Biochemist: What surface of the target does the binder cover?

Structural biologist: A largely hydrophobic patch between helices, an adjoining strand and the loop that follows it, on an OTU domain-containing protein from Schistocephalus solidus. The structures and binding outcomes are all computed, with nothing measured at the bench.

Biochemist: The target sequence is MNDSETEERHSLNFDEEEDEACHPHSYEDDNQFCEQLSAIGLVLRDVPSDGNCMFHAFSDQLFGTFEKHALLRWETVNFLRNHKRELLPFCEEDEFDDVLHDLAKPGTFGDHTSLIALARLYSVDVIVHQVGLHPIYVAYSPFRDHWTRQVHLALHSIQHYSSVRNPNKKDGPANVHIDPSKIFSKPEIKN

The starting binder, a three-helix miniprotein, is MSLIFIIIILEVFLYFDENGNPFDVDAMEEKLKEAAKNKGYELSPEDIEEFRKLAKKLIKRLSQ

Computed backbone of the complex, before any changes:
């Protein structure tokens, strides 16, 4: 029996502890999120809460299945390794290698660098919805006049991601396309 | 440093690397301003100074 609480994943982020009847996220958060998304015509699709959730959600978006999550993780790690020089200004070289080694392990949470990698690898714009907040936007190409294919994820309060879909499309790639003005709350022009 | 700002910086760095553009801190700052505007992120003078430091680090590594 190994009780050595060794789940301290090495990350640039910090963790919150939680006890007593734990589950990945509360139903109250999901209700508020569902209301927010339904106001723009979208619904949540939950994914396994096993540390692979970003890659499950991305797999659902791209392919309509959770099962390609390991491929997406592997591709993400390779992309980041091949772009080490662009990332090193943010950290020490040894720290980068350790973070990448940990990211390669199943169950390690993806982060913003994984989103950037996947956006580039699949030529998609990634919209990360957050309850009560404006979405985070990761552009495939931030300097063009129009959006390309969109990937819609929902970030719940504790690093859990789920997929965001049209309510009428339950199979296959998500293919969500939302007018930027609905996503980024472009101010109503009241001259 | 905020997450949105980090994302913008990385998008700029990857853009210049992928497009074969000459790496020039002033040109990269102009693209930073464009990317920030597209995300509705307001750049402070401190943000711009931090970006320029990171860009200079990148350029130095590319010349090695």
């Amino acid at each position: 029996m190994n009780d050595s609480e060794t789940e301290e994943r090495h990350s640039l982020n910090f963790d919150e502890e939680e006890d007593e009847a734990c589950h990945p996220h509360s139903y109250e958060d999901d209700n508020q999120f569902c209301e927010q998304l339904s106001a723009i015509g979208l619904v949540l699709r939950d994914v396994p809460s096993d540390g692979n959730c970003m890659f499950h959600a991305f797999s659902d978006q791209l392919f309509g299945t959770f099962e390609k999550h390991a491929l997406l993780r592997w591709e993400t790690v390779n992309f980041l390794r091949n772009h080490k020089r662009e990332l090193l200004p943010f950290c020490e070289e040894d720290e980068f290698d350790d973070v990448l080694h940990d990211l390669a392990k199943p169950g390690t949470f993806g982060d913003h660098t994984s989103l950037i990698a996947l956006a580039r690898l699949y030529s998609v714009d990634v919209i990360v919805h957050q309850v009560g907040l404006h979405p985070i936007y990761v552009a495939y190409s931030p300097f063009r006049d129009h959006w390309t294919r969109q990937v819609h994820l929902a970030l719940h309060s504790i690093q859990h991601y789920s997929s965001v879909r049209n309510p009428n499309k339950k199979d296959g790639p998500a293919n969500v396309h939302i007018d930027p003005s609905k996503i980024f709350s472009k101010p109503e022009i009241k001259n | 440093m905020s997450l949105i700002f980090i994302i913008i910086i990385l998008e700029v760095f990857l853009y210049f690397d992928e497009n074969g553009n000459p790496f020039d801190v002033d040109a990269m700052e102009e693209k930073l301003k464009e990317a920030a505007k597209n995300k509705g992120y307001e750049l402070s003078p401190e943000d711009i100074e931090e970006f320029r430091k990171l860009a200079k680090k990148l350029i130095k590594r590319l010349s090695q």

Residues numbered up to 64 will be the binder's, higher ones the target's, and the parent is the best design so far. In helix 2, K39 rests on the target's Y137 and hydrogen-bonds to its backbone. Does the binder bind better with K39M?

Structural biologist: No, it is predicted to bind worse. Methionine lies against P142 instead, and E11 loses its hydrogen bond to the A139 backbone, though it gains a salt bridge to R120. Losing two bonds to the target's backbone probably outweighs the gains.

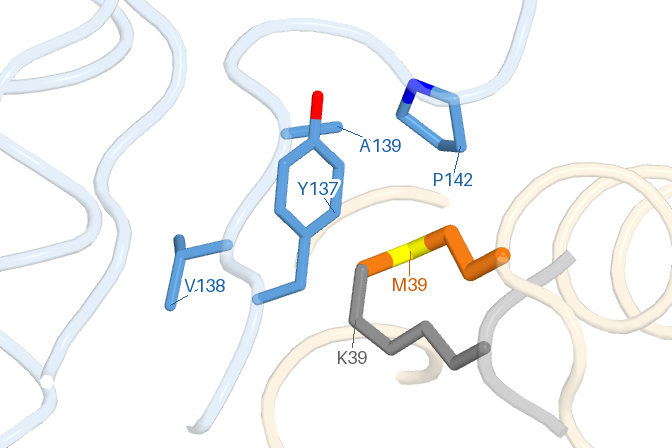
K39M near the target's Y137, A139 and P142, with the old side chain gray, the new one orange and target residues blue. The close-ups each come from a single predicted structure, whose polar contacts are dashed; some don't hold up in repeat predictions, and the text doesn't count them.

Biochemist: L10, in helix 1, nestles against L87, F90 and I116, while L58, in helix 3, touches P89. How would L10V+L58F change engagement?

Structural biologist: It weakens predicted engagement, and no reliable pose emerges. Valine may underfill the hydrophobic patch, or phenylalanine may crowd P89; the two can't be separated.

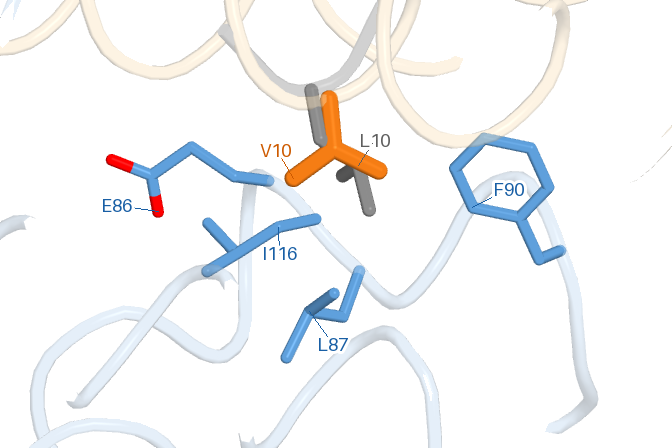
L10V with the target's L87, F90 and I116.

Biochemist: In helix 1, I6 grazes F90 and H112, while E11 hydrogen-bonds with R120 and the A139 backbone and touches P142. Is I6M+E11Q a weaker or stronger partner?

Structural biologist: Much weaker, the prediction suggests, with an uncertain pose. Glutamine removes a charge near R120, which could matter, but methionine may share the blame.

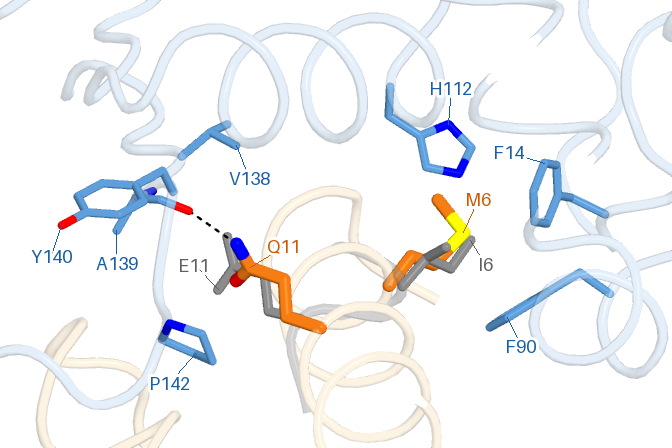
I6M+E11Q with the target's F90, H112, A139 and P142.

Biochemist: Does E11L+K39R, replacing the residues bonded to the A139 and Y137 backbones, improve binding?

Structural biologist: No, computed binding is worse, and the binder can't be placed with confidence. Leucine's side chain cannot hydrogen-bond, and arginine may fit differently from lysine; either could be responsible.

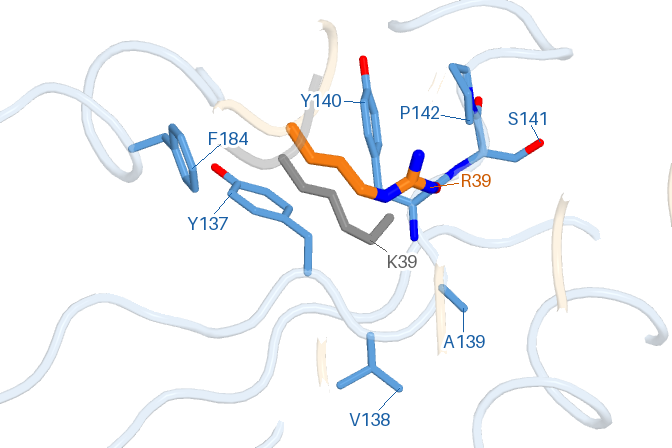
K39R with the target's Y137, A139 and P142.

Biochemist: I9, in helix 1, leans on F90. What does I9Y do to engagement?

Structural biologist: It weakens it sharply in the model, leaving no trustworthy pose. Perhaps a large ring with a polar tip can't fit beside F90.

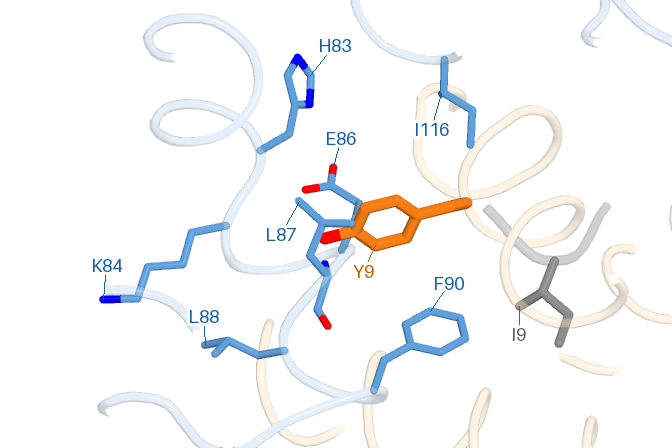
I9Y laid onto the parent's pose, near the target's L87 and F90.

Biochemist: Back to L10, among L87, F90 and I116. Is L10Q weaker or stronger?

Structural biologist: Far weaker, by prediction, again without a dependable pose. Burying an amide among greasy side chains costs it its hydrogen bonds to water, so this site probably needs a hydrophobic residue.

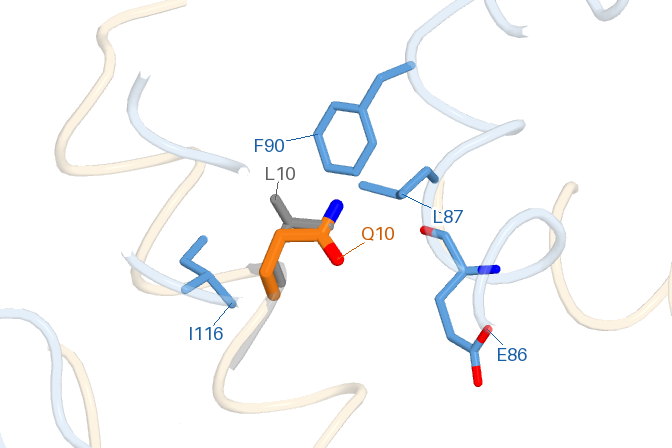
L10Q laid onto the parent's pose, among the target's L87, F90 and I116.

Biochemist: L3, early in helix 1, touches H112, and N38, in helix 2, hydrogen-bonds to the P142 backbone. Does L3E+N38R bind better?

Structural biologist: Yes, it is predicted to, and it becomes the parent. E3 still touches H112, as I6 now does. R38 lies on F143, hydrogen-bonds to the F143 and R144 backbones and forms a salt bridge with D145. Arginine's reach and charge plausibly suit that loop, but neither mutation can be credited alone.

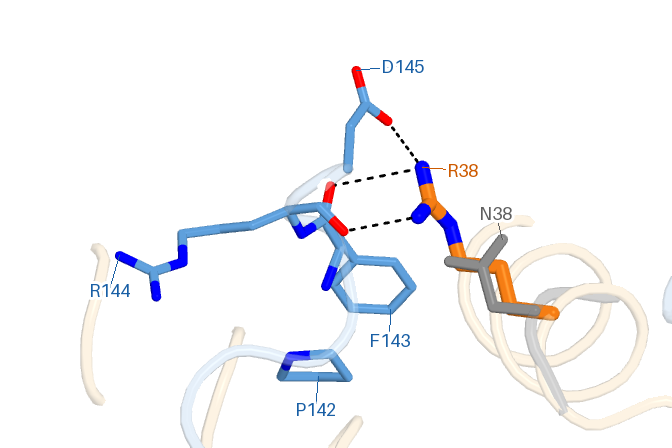
N38R with the target's loop from P142 to D145.

Biochemist: In this parent, E11 touches A139 and P142 and keeps its bond to the A139 backbone. How would E11I change engagement?

Structural biologist: Modelled engagement drops steeply, and the pose is unresolved. This mutation stands alone, and all three replacements of E11 remove the carboxylate, so that group likely helps anchor helix 1.

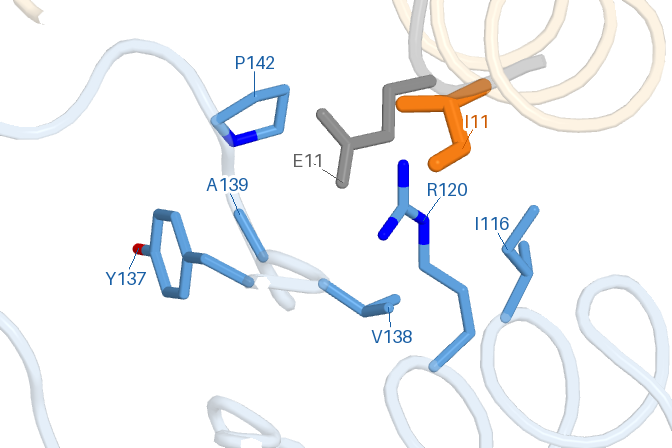
E11I laid onto the parent's pose, near the target's R120, A139 and P142.

Biochemist: I4, in helix 1, makes no consistent target contact. Is I4Q a weaker or stronger partner?

Structural biologist: Stronger, it appears from the prediction, so it is carried forward. Glutamine hydrogen-bonds to the Y137 backbone, and K39 settles against Y137, although R38 loses its bond to the F143 backbone. The amide seems to supply a partner for the strand that isoleucine couldn't.

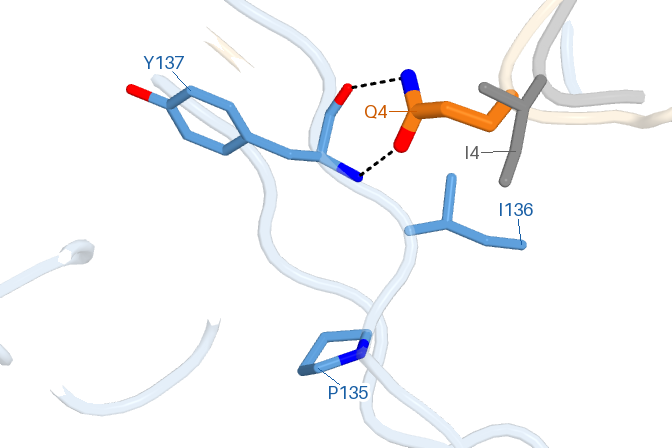
I4Q with the target's P135, I136 and Y137.

Biochemist: Along helix 1, I7 contacts H112, I116 and V138, and L14 contacts H83, E86 and R120. Is binding better with I7V+L14E?

Structural biologist: No, the prediction is far worse. Valine retains only V138. E14 pairs with R120 but leaves H83 and puts a negative charge near E86. Lost packing and repulsion could both contribute.

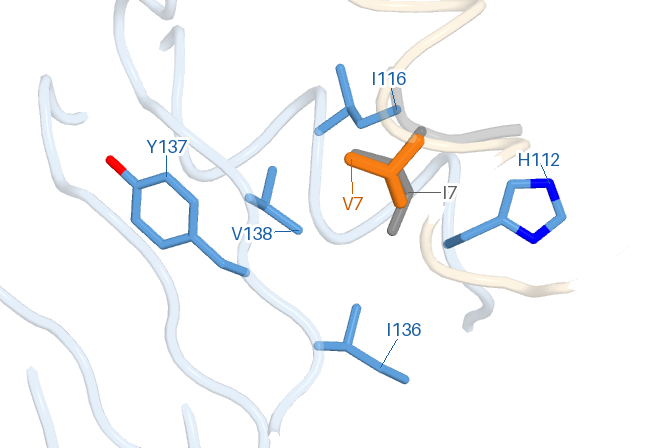
I7V with the target's H112, I116 and V138.

Biochemist: I6 sits on H112, and L58 now only brushes R85, E86 and P89. How does I6F+L58V affect engagement?

Structural biologist: It weakens it in the model. F6 adds F90 and T113, and V58 meets P89, but L10 loses F90, F13 loses P89 and D17 loses its salt bridge to R85. Either mutation may shift helix 1, trading established contacts for new ones.

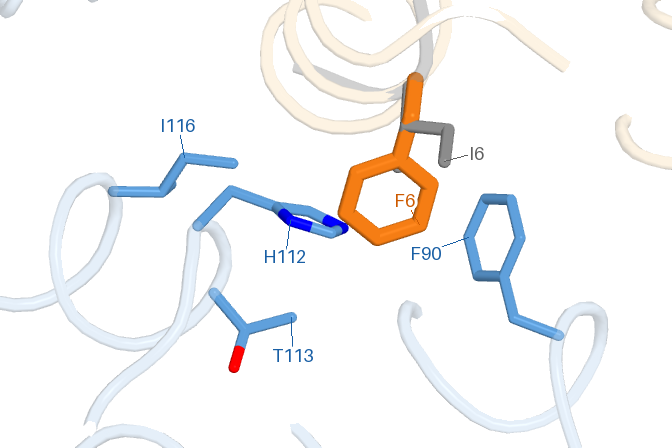
I6F with the target's F90, H112 and T113.

Biochemist: K39 still touches Y137 and bonds to its backbone. Is K39Y weaker or stronger?

Structural biologist: Apparently neither, as computed, so lysine stays. Tyrosine contacts Y137, A139 and W147 and hydrogen-bonds to the A139 backbone, while R38 shifts and loses its salt bridge to D145. The changes may cancel. Unlike methionine, tyrosine keeps a bond to the target's backbone.

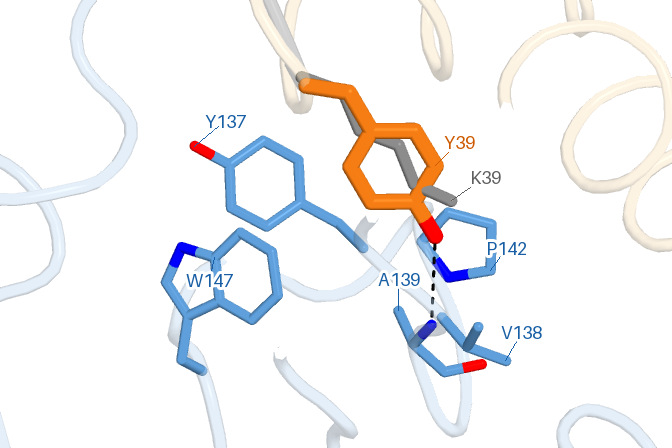
K39Y with the target's Y137, A139 and W147.

Biochemist: D17, in helix 1, forms a salt bridge with R85 but lies against the like-charged E86. Does D17H bind better?

Structural biologist: No, predicted binding is about the same, and the parent stands. Histidine gives up the salt bridge and hydrogen-bonds to E86, so an attraction and a repulsion probably disappear together.

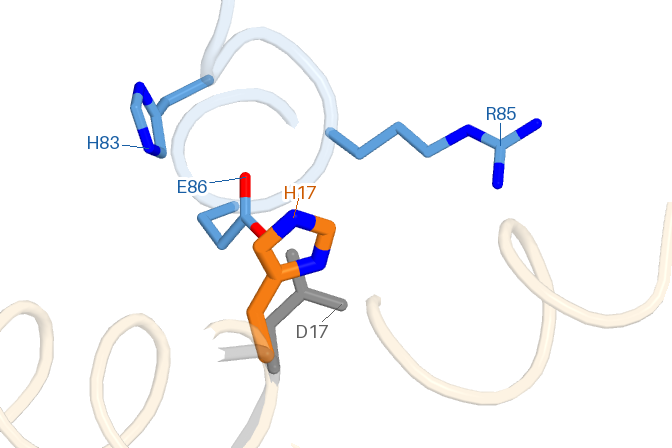
D17H with the target's R85 and E86.

Biochemist: Y15, in helix 1, rests on F143. How would Y15V change engagement?

Structural biologist: It is expected to weaken it. Valine touches P142 and F143, but the binder's E34 and A35 lose F143, and the D17 salt bridge goes. The large ring may help hold F143 against both helices.

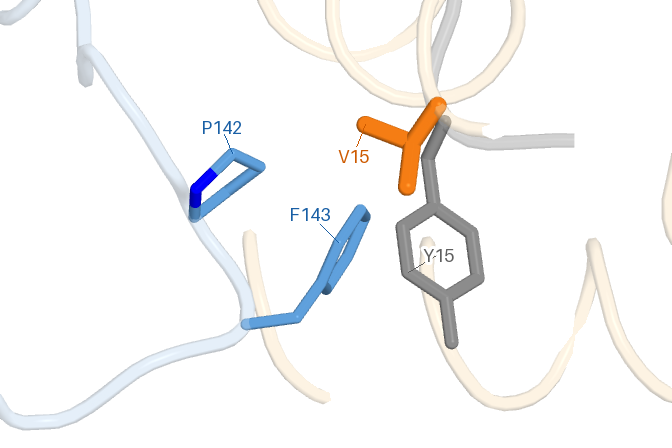
Y15V with the target's P142 and F143.

Biochemist: Q4 hydrogen-bonds to the Y137 backbone. Is Q4A a weaker or stronger partner?

Structural biologist: Weaker, according to the model. Alanine, like the original isoleucine, makes no lasting contact, suggesting that glutamine's advantage comes from its hydrogen bond rather than from simply removing isoleucine.

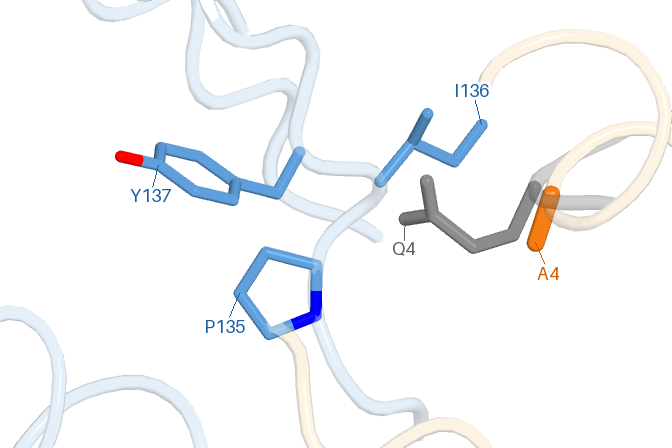
Q4A with the target's I136 and Y137.

Biochemist: Returning to Y15 on F143, does Y15F improve binding?

Structural biologist: No, it is computed to bind about equally, so tyrosine remains. Phenylalanine keeps the F143 contact. Taken with the valine variant, that suggests the ring matters and the hydroxyl is dispensable.

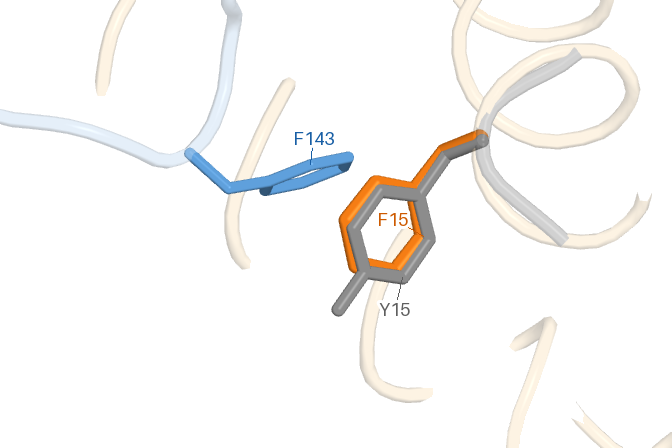
Y15F with the target's F143.

Biochemist: And what does D17N do to engagement, given aspartate's place between R85 and E86?

Structural biologist: It leaves predicted engagement essentially unchanged, and aspartate is kept. Like histidine, asparagine swaps the salt bridge for a hydrogen bond to E86, apparently an even trade.

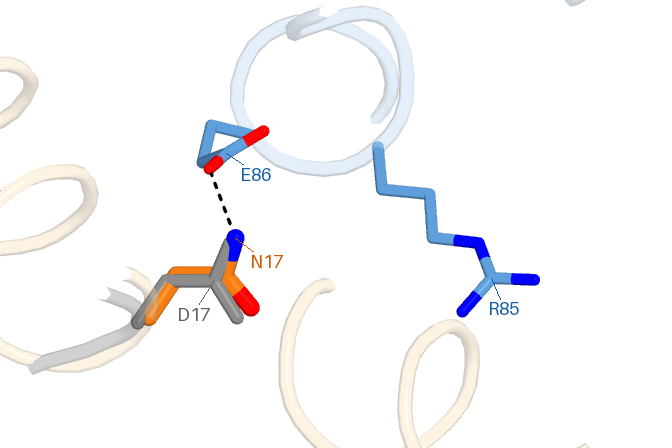
D17N with the target's R85 and E86.

Biochemist: I6 still lies against H112. Is I6K weaker or stronger?

Structural biologist: Stronger, the model indicates, and it becomes the parent. Lysine touches the same H112, so the contacts don't explain the gain.

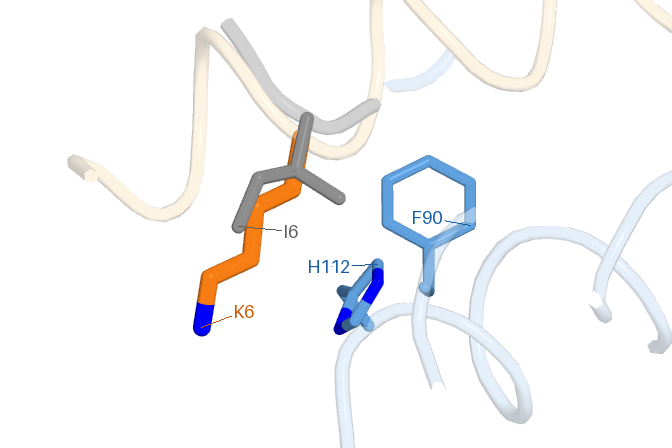
I6K with the target's F90 and H112.

Biochemist: Which design is best overall?

Structural biologist: That one, carrying L3E+I4Q+I6K+N38R. It is predicted to bind far better than the starting design, with a confidently modelled interface. Its sequence is MSEQFKIIILEVFLYFDENGNPFDVDAMEEKLKEAAKRKGYELSPEDIEEFRKLAKKLIKRLSQ

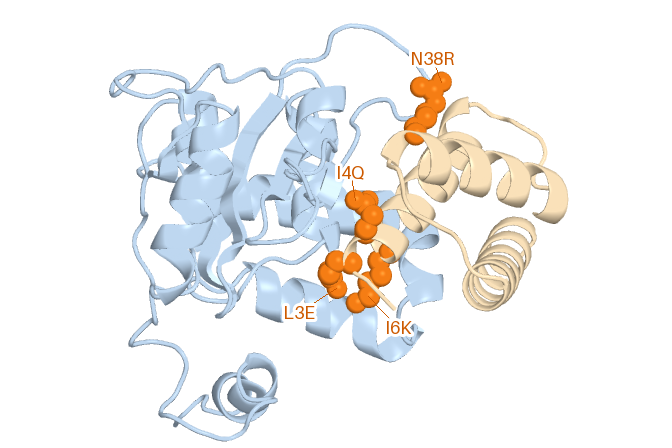
The final complex, with the target pale blue, the binder pale orange and side chains that differ from the start as orange spheres.

Biochemist: So what does this target want from a binder?

Structural biologist: The predictions favor a hydrophobic face on helix 1, with I7, I9, L10, F13 and L14 covering the target's surface around L87, F90 and I116, and helix 3 resting on P89. Around that, they favor hydrogen bonds to the target's backbone: Q4 and K39 to Y137, and E11 to A139. Position 15 wants an aromatic ring against F143. Lysine suits position 6, and R38, reaching D145, helps as a pair with E3. Position 17 tolerates aspartate, histidine or asparagine, and position 39 tolerates tyrosine.

They disfavor a polar residue at 10, tyrosine at 9, valine at 15, losing the carboxylate at 11 and giving up the backbone bonds at 4 or 39. Shrinking I7 while making L14 acidic also fares badly, and extra contacts are no expected gain when they displace existing ones.